Fitting a minibinder to a sea anemone TRIM protein

The surface this binder covers is a stretch of largely greasy helices, bordered by loops and short strands. It belongs to the tripartite motif-containing protein 3-like of Actinia tenebrosa, and the binder meets it with three helices totalling 79 residues. Nothing here has been made or tested: structures and binding effects alike are predictions.

Target sequence: MAALKSLKDITDTFEEQLTCSLCLDVFTQPKTLSCLHSYCTRCIAQWYHTSGNQGGNRMDCPTCKTTIVVPDGDPSKLPSSFYLDSLLDLLHGMKSQANQPVLPHCVSCEQPRVLVAFCQQCNGLICEDCFNAHKT

Starting binder: NEQAELFRLMQALISLFQKFEEAVKKYKNSGEDEREIRAYYEILMKLFDDFIEYLEQEGNEEELEFIREQKAEAEKLLQ

Folding the sequences together gives this model.
Amino acid sequence: MAALKSLKDITDTFEEQLTCSLCLDVFTQPKTLSCLHSYCTRCIAQWYHTSGNQGGNRMDCPTCKTTIVVPDGDPSKLPSSFYLDSLLDLLHGMKSQANQPVLPHCVSCEQPRVLVAFCQQCNGLICEDCFNAHKT
Amino acid sequence: NEQAELFRLMQALISLFQKFEEAVKKYKNSGEDEREIRAYYEILMKLFDDFIEYLEQEGNEEELEFIREQKAEAEKLLQ
């Protein structure tokens, strides 16, 4: 029997995509290995040093064991994923209290606003002022 | 209050889709690694499906139609 979906369930799905499997927290400065598994910079550095690599230019992925080239034996030089930073910013914005949020832009007036309605004509979310103007 | 939270989450999803569109366009023009685009796509589809399930359950017909259209557009971007 399917459970009822909640807005918290949607947020939890998003958080799960952004959780480091080594520390079990949301990513901090994630690095993405060539196998596409990602970890916090600190976590993957710890993994590199404790796995007996002795300054070598290689390590095994903690999850899938794929051999990974570590540039110059320095795990801080591992690549970052362009999309994980964006996802983390969105997650943090979604969890912000309303007291001082960074406001999104209304697609109609293009100003930072509290969004209150979807408009099919604008193909996006709009503020109360634009919503009222569109309804006449 | 629940309506306001829904719209906050919908706005986040739309922003995520817009960034996905930009990434796909950049990939197609420069031949960048498709695997990261696929990873992003899978996250986006999971979120679309969660929103659709919620909206079907709640009977939000206009929002449901909009989200279904956005999901279909996202699927077309990788065809």
């Amino acid at each position: 029997m399917a459970a009822l979906k909640s807005l918290k369930d949607i947020t939890d799905t998003f958080e799960e995509q952004l959780t480091c499997s080594l520390c079990l927290d949301v990513f901090t400065q994630p690095k993405t290995l060539s196998c596409l598994h990602s970890y916090c910079t600190r976590c993957i550095a710890q993994w590199y040093h404790t796995s007996g690599n002795q300054g070598g230019n290689r390590m095994d992925c903690p999850t899938c064991k794929t051999t990974i080239v570590v540039p110059d034996g320095d795990p801080s030089k591992l690549p970052s994923s362009f999309y994980l930073d964006s996802l983390l910013d969105l997650l943090h914005g979604m969890k912000s209290q309303a007291n001082q949020p960074v406001l999104p832009h209304c697609v109609s007036c293009e100003q930072p606003r509290v969004l209150v309605a979807f408009c099919q004509q604008c193909n996006g979310l709009i503020c109360e002022d634009c919503f009222n103007a569109h309804k006449t | 209050n629940e309506q306001a939270e829904l719209f906050r989450l919908m706005q986040a999803l739309i922003s995520l889709f817009q960034k996905f569109e930009e990434a796909v366009k950049k990939y197609k023009n420069s031949g960048e690694d498709e695997r990261e685009i696929r990873a992003y796509y899978e996250i986006l589809m999971k979120l679309f499906d969660d929103f659709i399930e919620y909206l079907e359950q709640e009977g939000n017909e206009e929002e449901l139609e909009f989200i279904r259209e956005q999901k279909a557009e996202a699927e077309k971007l990788l065809q």

Every change is in the binder, and each design is built from, and compared with, the best design so far.

Problem: What does E5W/R35N/E53Y/E65Q, spread over all three helices, do?

Solution: Predicted binding is far weaker, and the binder cannot be placed reliably. Losing Glu53's salt bridge to target Lys5 or Arg35's hydrogen bond to the target's Ser34 backbone may contribute.

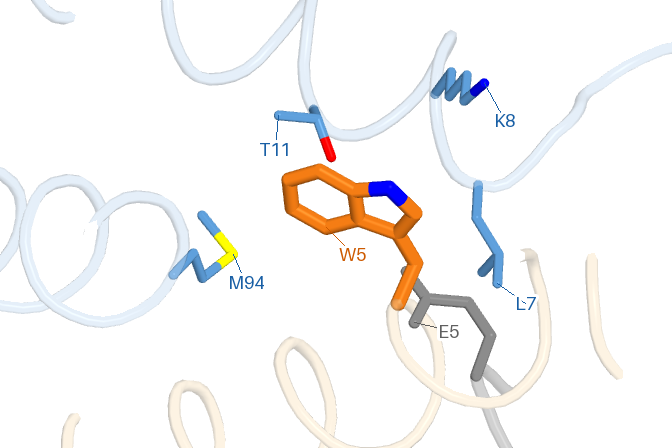
E5W near target Leu7 and Met94, with the old side chain gray, the new one orange and target residues blue. Dashes in these pictures mark polar contacts in a single prediction; some don't hold up in repeat predictions, and the text doesn't count them.

Problem: How does E5R/E36Y/Q57V/E65D fare?

Solution: It ranks far lower. Tyr36 trades the target's Phe82 and Tyr83 rings for Thr32, and Val57 lacks glutamine's hydrogen bond to the target's Lys5 backbone. Either could be costly.

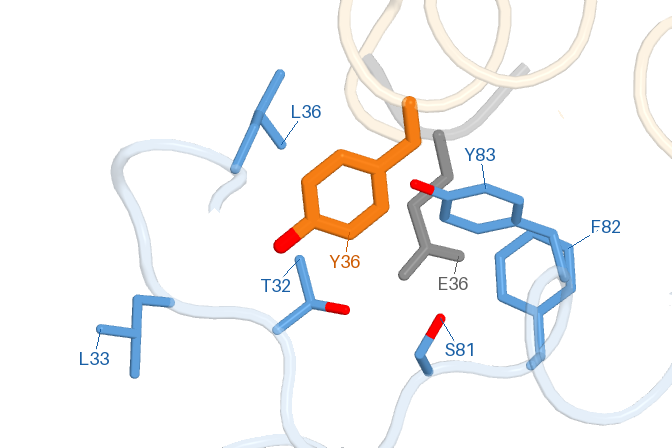
E36Y with target Thr32, Phe82 and Tyr83.

Problem: What about L6M, in the first helix?

Solution: It is predicted to bind better and is carried forward. Methionine touches target Leu7, as leucine does. Its flexibility may help the binder settle, since Ile43 and Asp50 newly reach target Phe14 and Ile10, respectively.

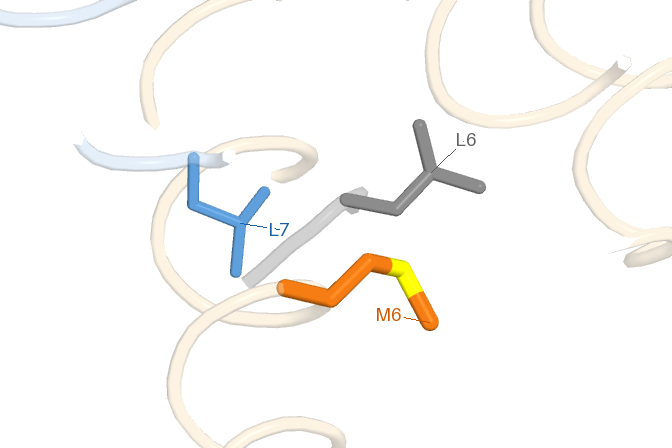
L6M beside target Leu7.

Problem: What comes of reversing a second-helix charge with E58K?

Solution: Predicted binding is about the same, so Glu58 stays. Neither side chain makes lasting contact with the target.

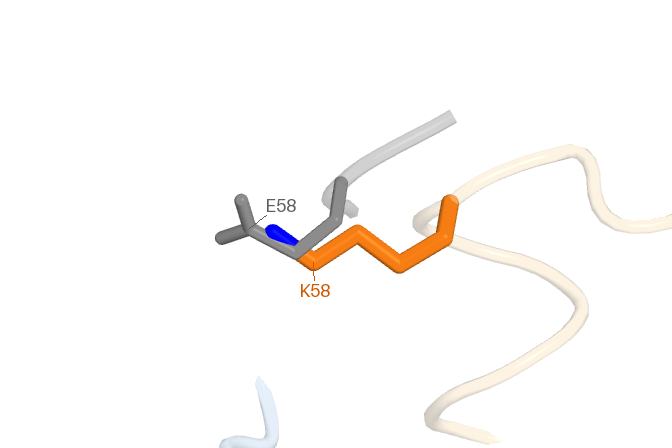
E58K, with no target residue near enough to draw.

Problem: How does I43Y/Y54F/Q57D affect the second helix?

Solution: The design is predicted to bind far more weakly. Tyr43 adds a hydrogen bond to the target's Phe14 backbone and Phe54 keeps tyrosine's neighbors. However, target Lys5 loses its hydrogen bond from position 57 and its salt bridge with Glu53, perhaps loosening that end.

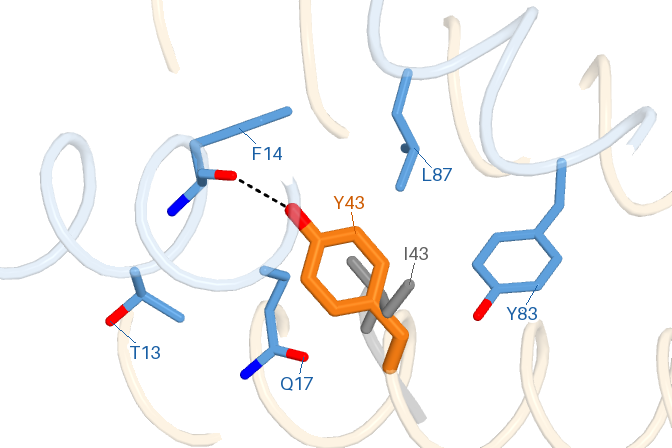
I43Y among target Phe14, Gln17 and Leu87.

Problem: Does E36Q, removing a second-helix charge, matter?

Solution: The ranking hardly moves, and Glu36 remains. Glutamine lies against target Phe82 and Tyr83 just as glutamate does, suggesting that shape matters more here than charge.

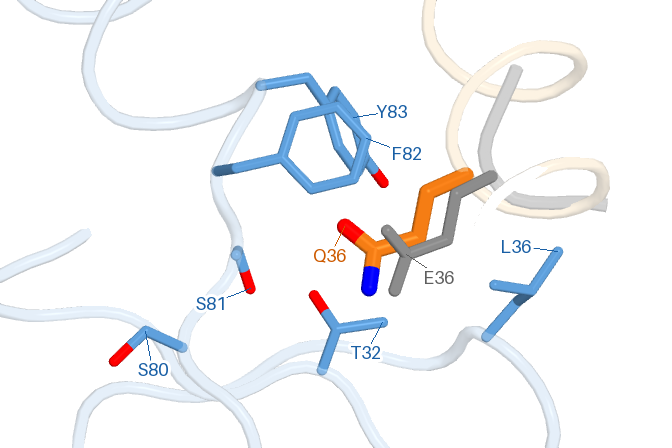
E36Q beside target Phe82 and Tyr83.

Problem: What follows from S15F/K19G/Y54S/F66L?

Solution: The binder is predicted to bind much worse. It shifts position, with Phe15 newly reaching target Leu90, Met94 and Pro104. Little Ser54 gives up tyrosine's cover of target Ser6, Leu7 and Ile10, and glycine may destabilize the first helix.

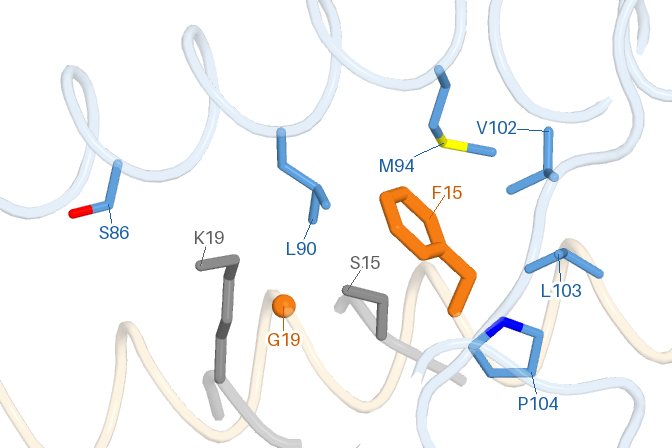
S15F/K19G near target Ser86, Leu90, Met94 and Pro104.

Problem: And Q11R/Q18R/Y54L/Q57G, in the first two helices?

Solution: This ranks far lower, with no dependable binding arrangement. It replaces Gln11, which meets target Pro104, along with the Tyr54 ring and Gln57 beside the start of the target chain. Their effects cannot be separated.

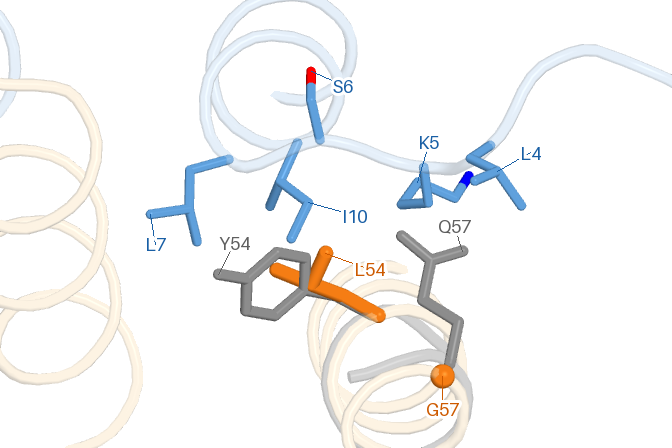
Y54L/Q57G, overlaid on the earlier pose, near target Lys5, Leu7 and Ile10.

Problem: Where does I37M/A39E/Q57R leave the second helix?

Solution: Predicted binding is weaker. Arg57 preserves the hydrogen bond to the target's Lys5 backbone, but position 37 slides from target Phe82 to Tyr83. Glu39 only grazes target Leu36, and its charge may suit this greasy patch poorly.

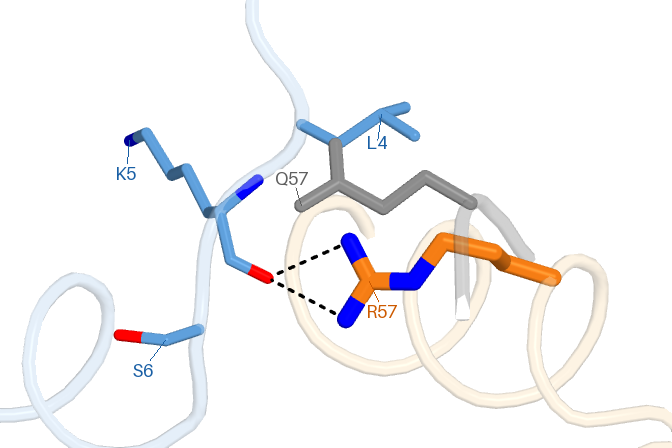
Q57R beside target Leu4, Lys5 and Ser6.

Problem: What is the effect of E5T/R35E/E36T/I37Q?

Solution: The design ranks much lower. Gln37 gains a hydrogen bond to target Tyr83, but positions 36 and 37 both leave target Phe82. Uncovering that ring may outweigh the new bond.

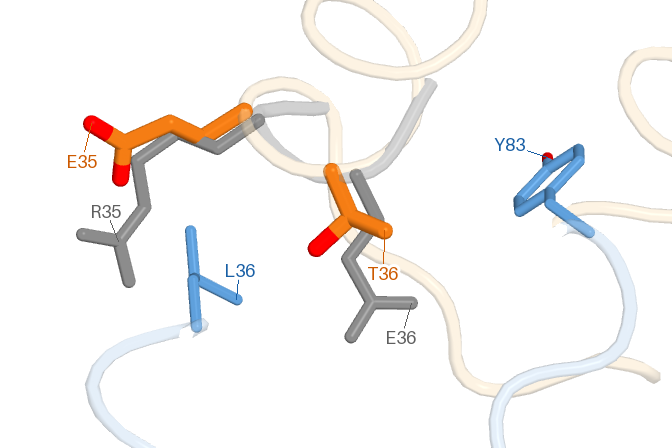
E36T/R35E near target Leu36 and Tyr83, with the old binder overlaid on the new pose.

Problem: How does L16N/K19R/I43R, in the first two helices, compare?

Solution: It is predicted to bind more tightly and becomes the best design so far. Asn16 gives up leucine's contact with target Leu87 but hydrogen-bonds to the target's Ser86 backbone. Arg19 forms a salt bridge with target Asp89, which lysine does not. Arg43 leaves target Phe14 and Gln17 to lie along Tyr83 and Leu87. Together, these polar groups seem to suit the greasy surface's rim.

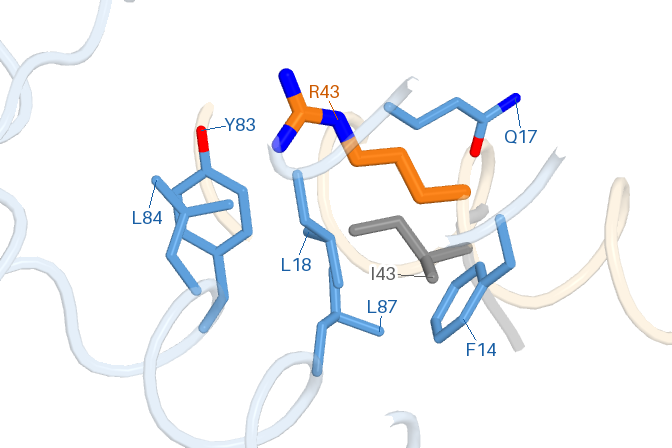
I43R among target Phe14, Gln17, Tyr83 and Leu87.

Problem: What does the smaller side chain of F51L do in the second helix?

Solution: Predicted binding is essentially unchanged, and Phe51 is retained. Phenylalanine touches target Leu7, whereas leucine just brushes Ile10, so the ring seems to contribute little.

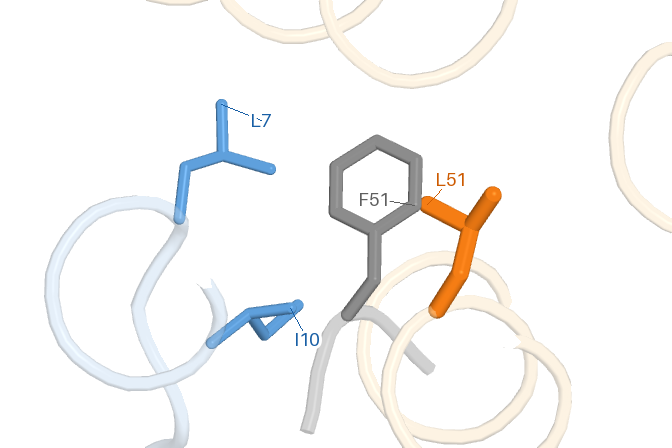
F51L near target Leu7 and Ile10.

Problem: How about R8Q/Q11I/Y54W?

Solution: Predicted binding is far weaker, and the complex is too uncertain to read. Arg8 hydrogen-bonds to the target backbone at Met94 and Ser96, and Gln11 at Leu115. Isoleucine's side chain cannot make such a bond, and tryptophan may be too bulky at 54, but no single cause is isolated.

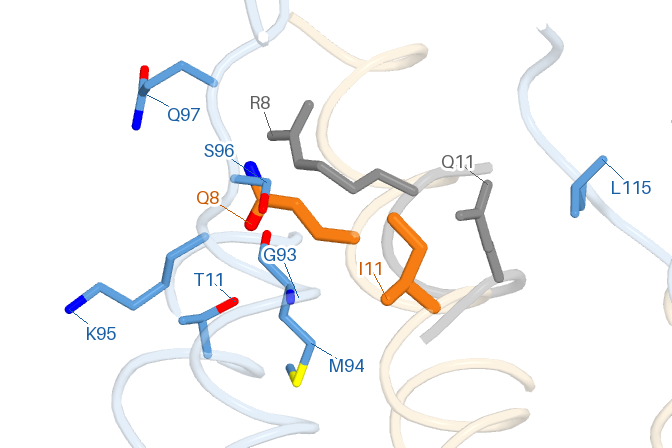
Q11I/R8Q, overlaid on the earlier pose, near target Met94, Ser96 and Leu115.

Problem: Does D50N, in the second helix, make a difference?

Solution: It ranks about level and is not kept. Asparagine loses the salt bridge to target Lys5 while still touching Ile10, so that charge pair appears dispensable.

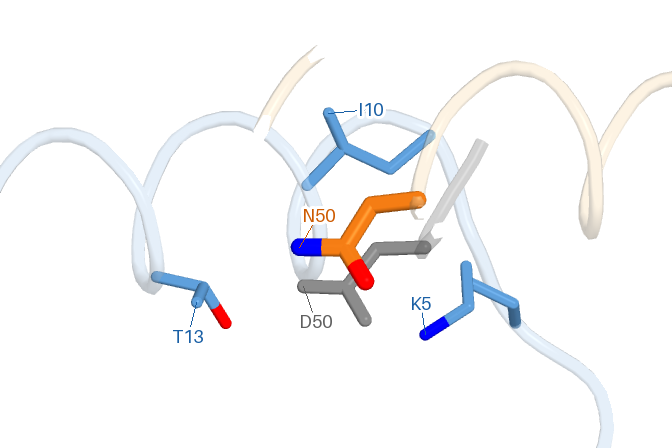
D50N with target Lys5, Ile10 and Thr13.

Problem: What happens with A12L/A39L/Y40W/D50M, in the first two helices?

Solution: The design is predicted to bind better, and all four changes carry forward. Leu12 reaches target Phe14, Leu90 and Met94, where alanine meets only Gly93. Leu39 adds target Leu36 to its Tyr83 contact, and Trp40 stays against target Phe82, Tyr83 and Leu87. Met50 swaps the salt bridge for contact with target Asp9, Ile10 and Thr13. Burying more greasy surface probably explains the shared gain.

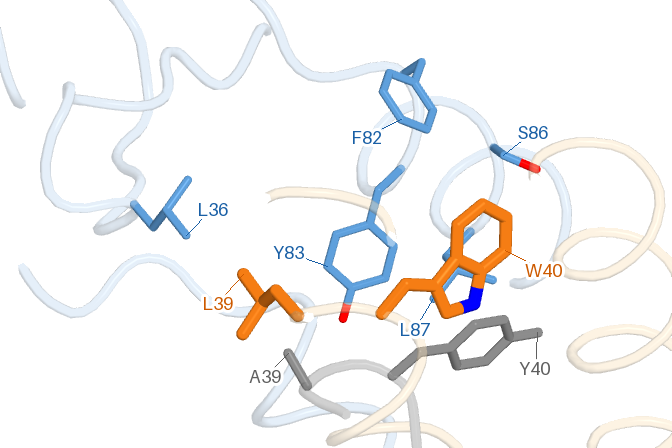
Y40W/A39L with target Leu36, Phe82, Tyr83 and Leu87.

Problem: What does N16Q/I37F/L39A/Q57W bring?

Solution: It is predicted to bind worse. Gln16 hydrogen-bonds to target Ser86, but Arg19 loses its bond to that residue's backbone. Phe37 stays on target Phe82, while Ala39 no longer reaches target Leu36 and Trp57 drops the bond to the target's Lys5 backbone. These losses may add up.

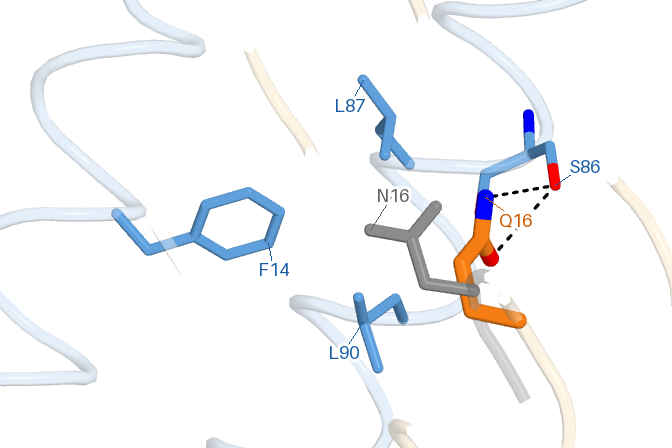
N16Q near target Ser86, Leu87 and Leu90.

Problem: How does D33K/Q57G/E62F, in the second and third helices, turn out?

Solution: Predicted binding is little changed, and the design is set aside. Lys33 keeps aspartate's contact with target Phe82, and Phe62 keeps glutamate's with target Phe118 and Gln120. Gly57 loses the hydrogen bond to the target's Lys5 backbone, so that bond is either inessential or compensated here.

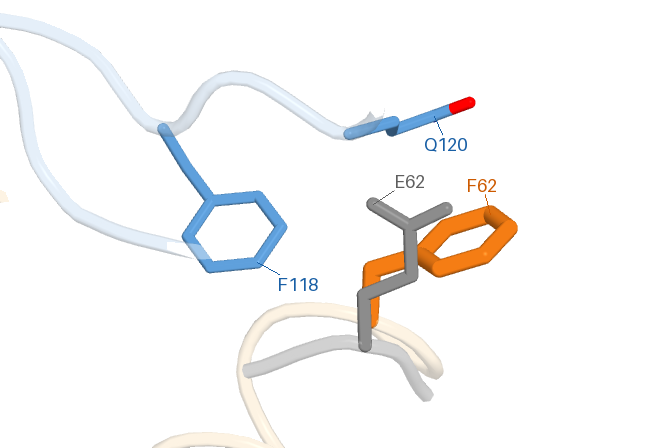
E62F beside target Phe118 and Gln120.

The best design overall carries L6M/A12L/L16N/K19R/A39L/Y40W/I43R/D50M. It ranks far higher than the start, and its interface is predicted with confidence.

Final binder: NEQAEMFRLMQLLISNFQRFEEAVKKYKNSGEDEREIRLWYERLMKLFDMFIEYLEQEGNEEELEFIREQKAEAEKLLQ

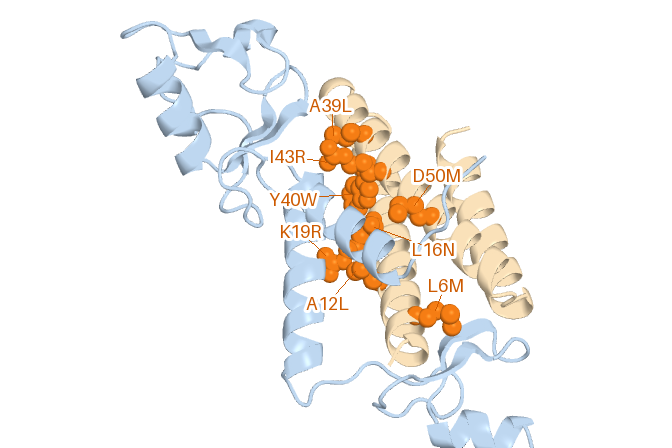
The final complex, with the target pale blue, the binder pale orange and changed side chains as orange spheres.

The predictions favor generous nonpolar cover of this target's helices: binder Met6 on Leu7, Leu12 between Phe14, Leu90 and Met94, and Met50 over Ile10. Binder Ile37, Leu39 and Trp40 cover the patch around target Phe82 and Tyr83, while binder Phe7 and Phe66 meet the strand carrying target Phe118. At the rim, polar side chains are favored: Asn16, Arg19 hydrogen-bonding to target Ser86, and Arg43 to target Gln17 and Tyr83. Apart from Met6, the retained changes arrive in groups and share the credit.

The predictions argue against pulling away from target Phe82 and against replacing binder Tyr54, Glu5 or Gln11. Every design altering one of those three ranks far lower, though always with other changes present. Charge at binder positions 36, 50 and 58 seems to matter little, and an added hydrogen bond does not by itself ensure stronger predicted binding.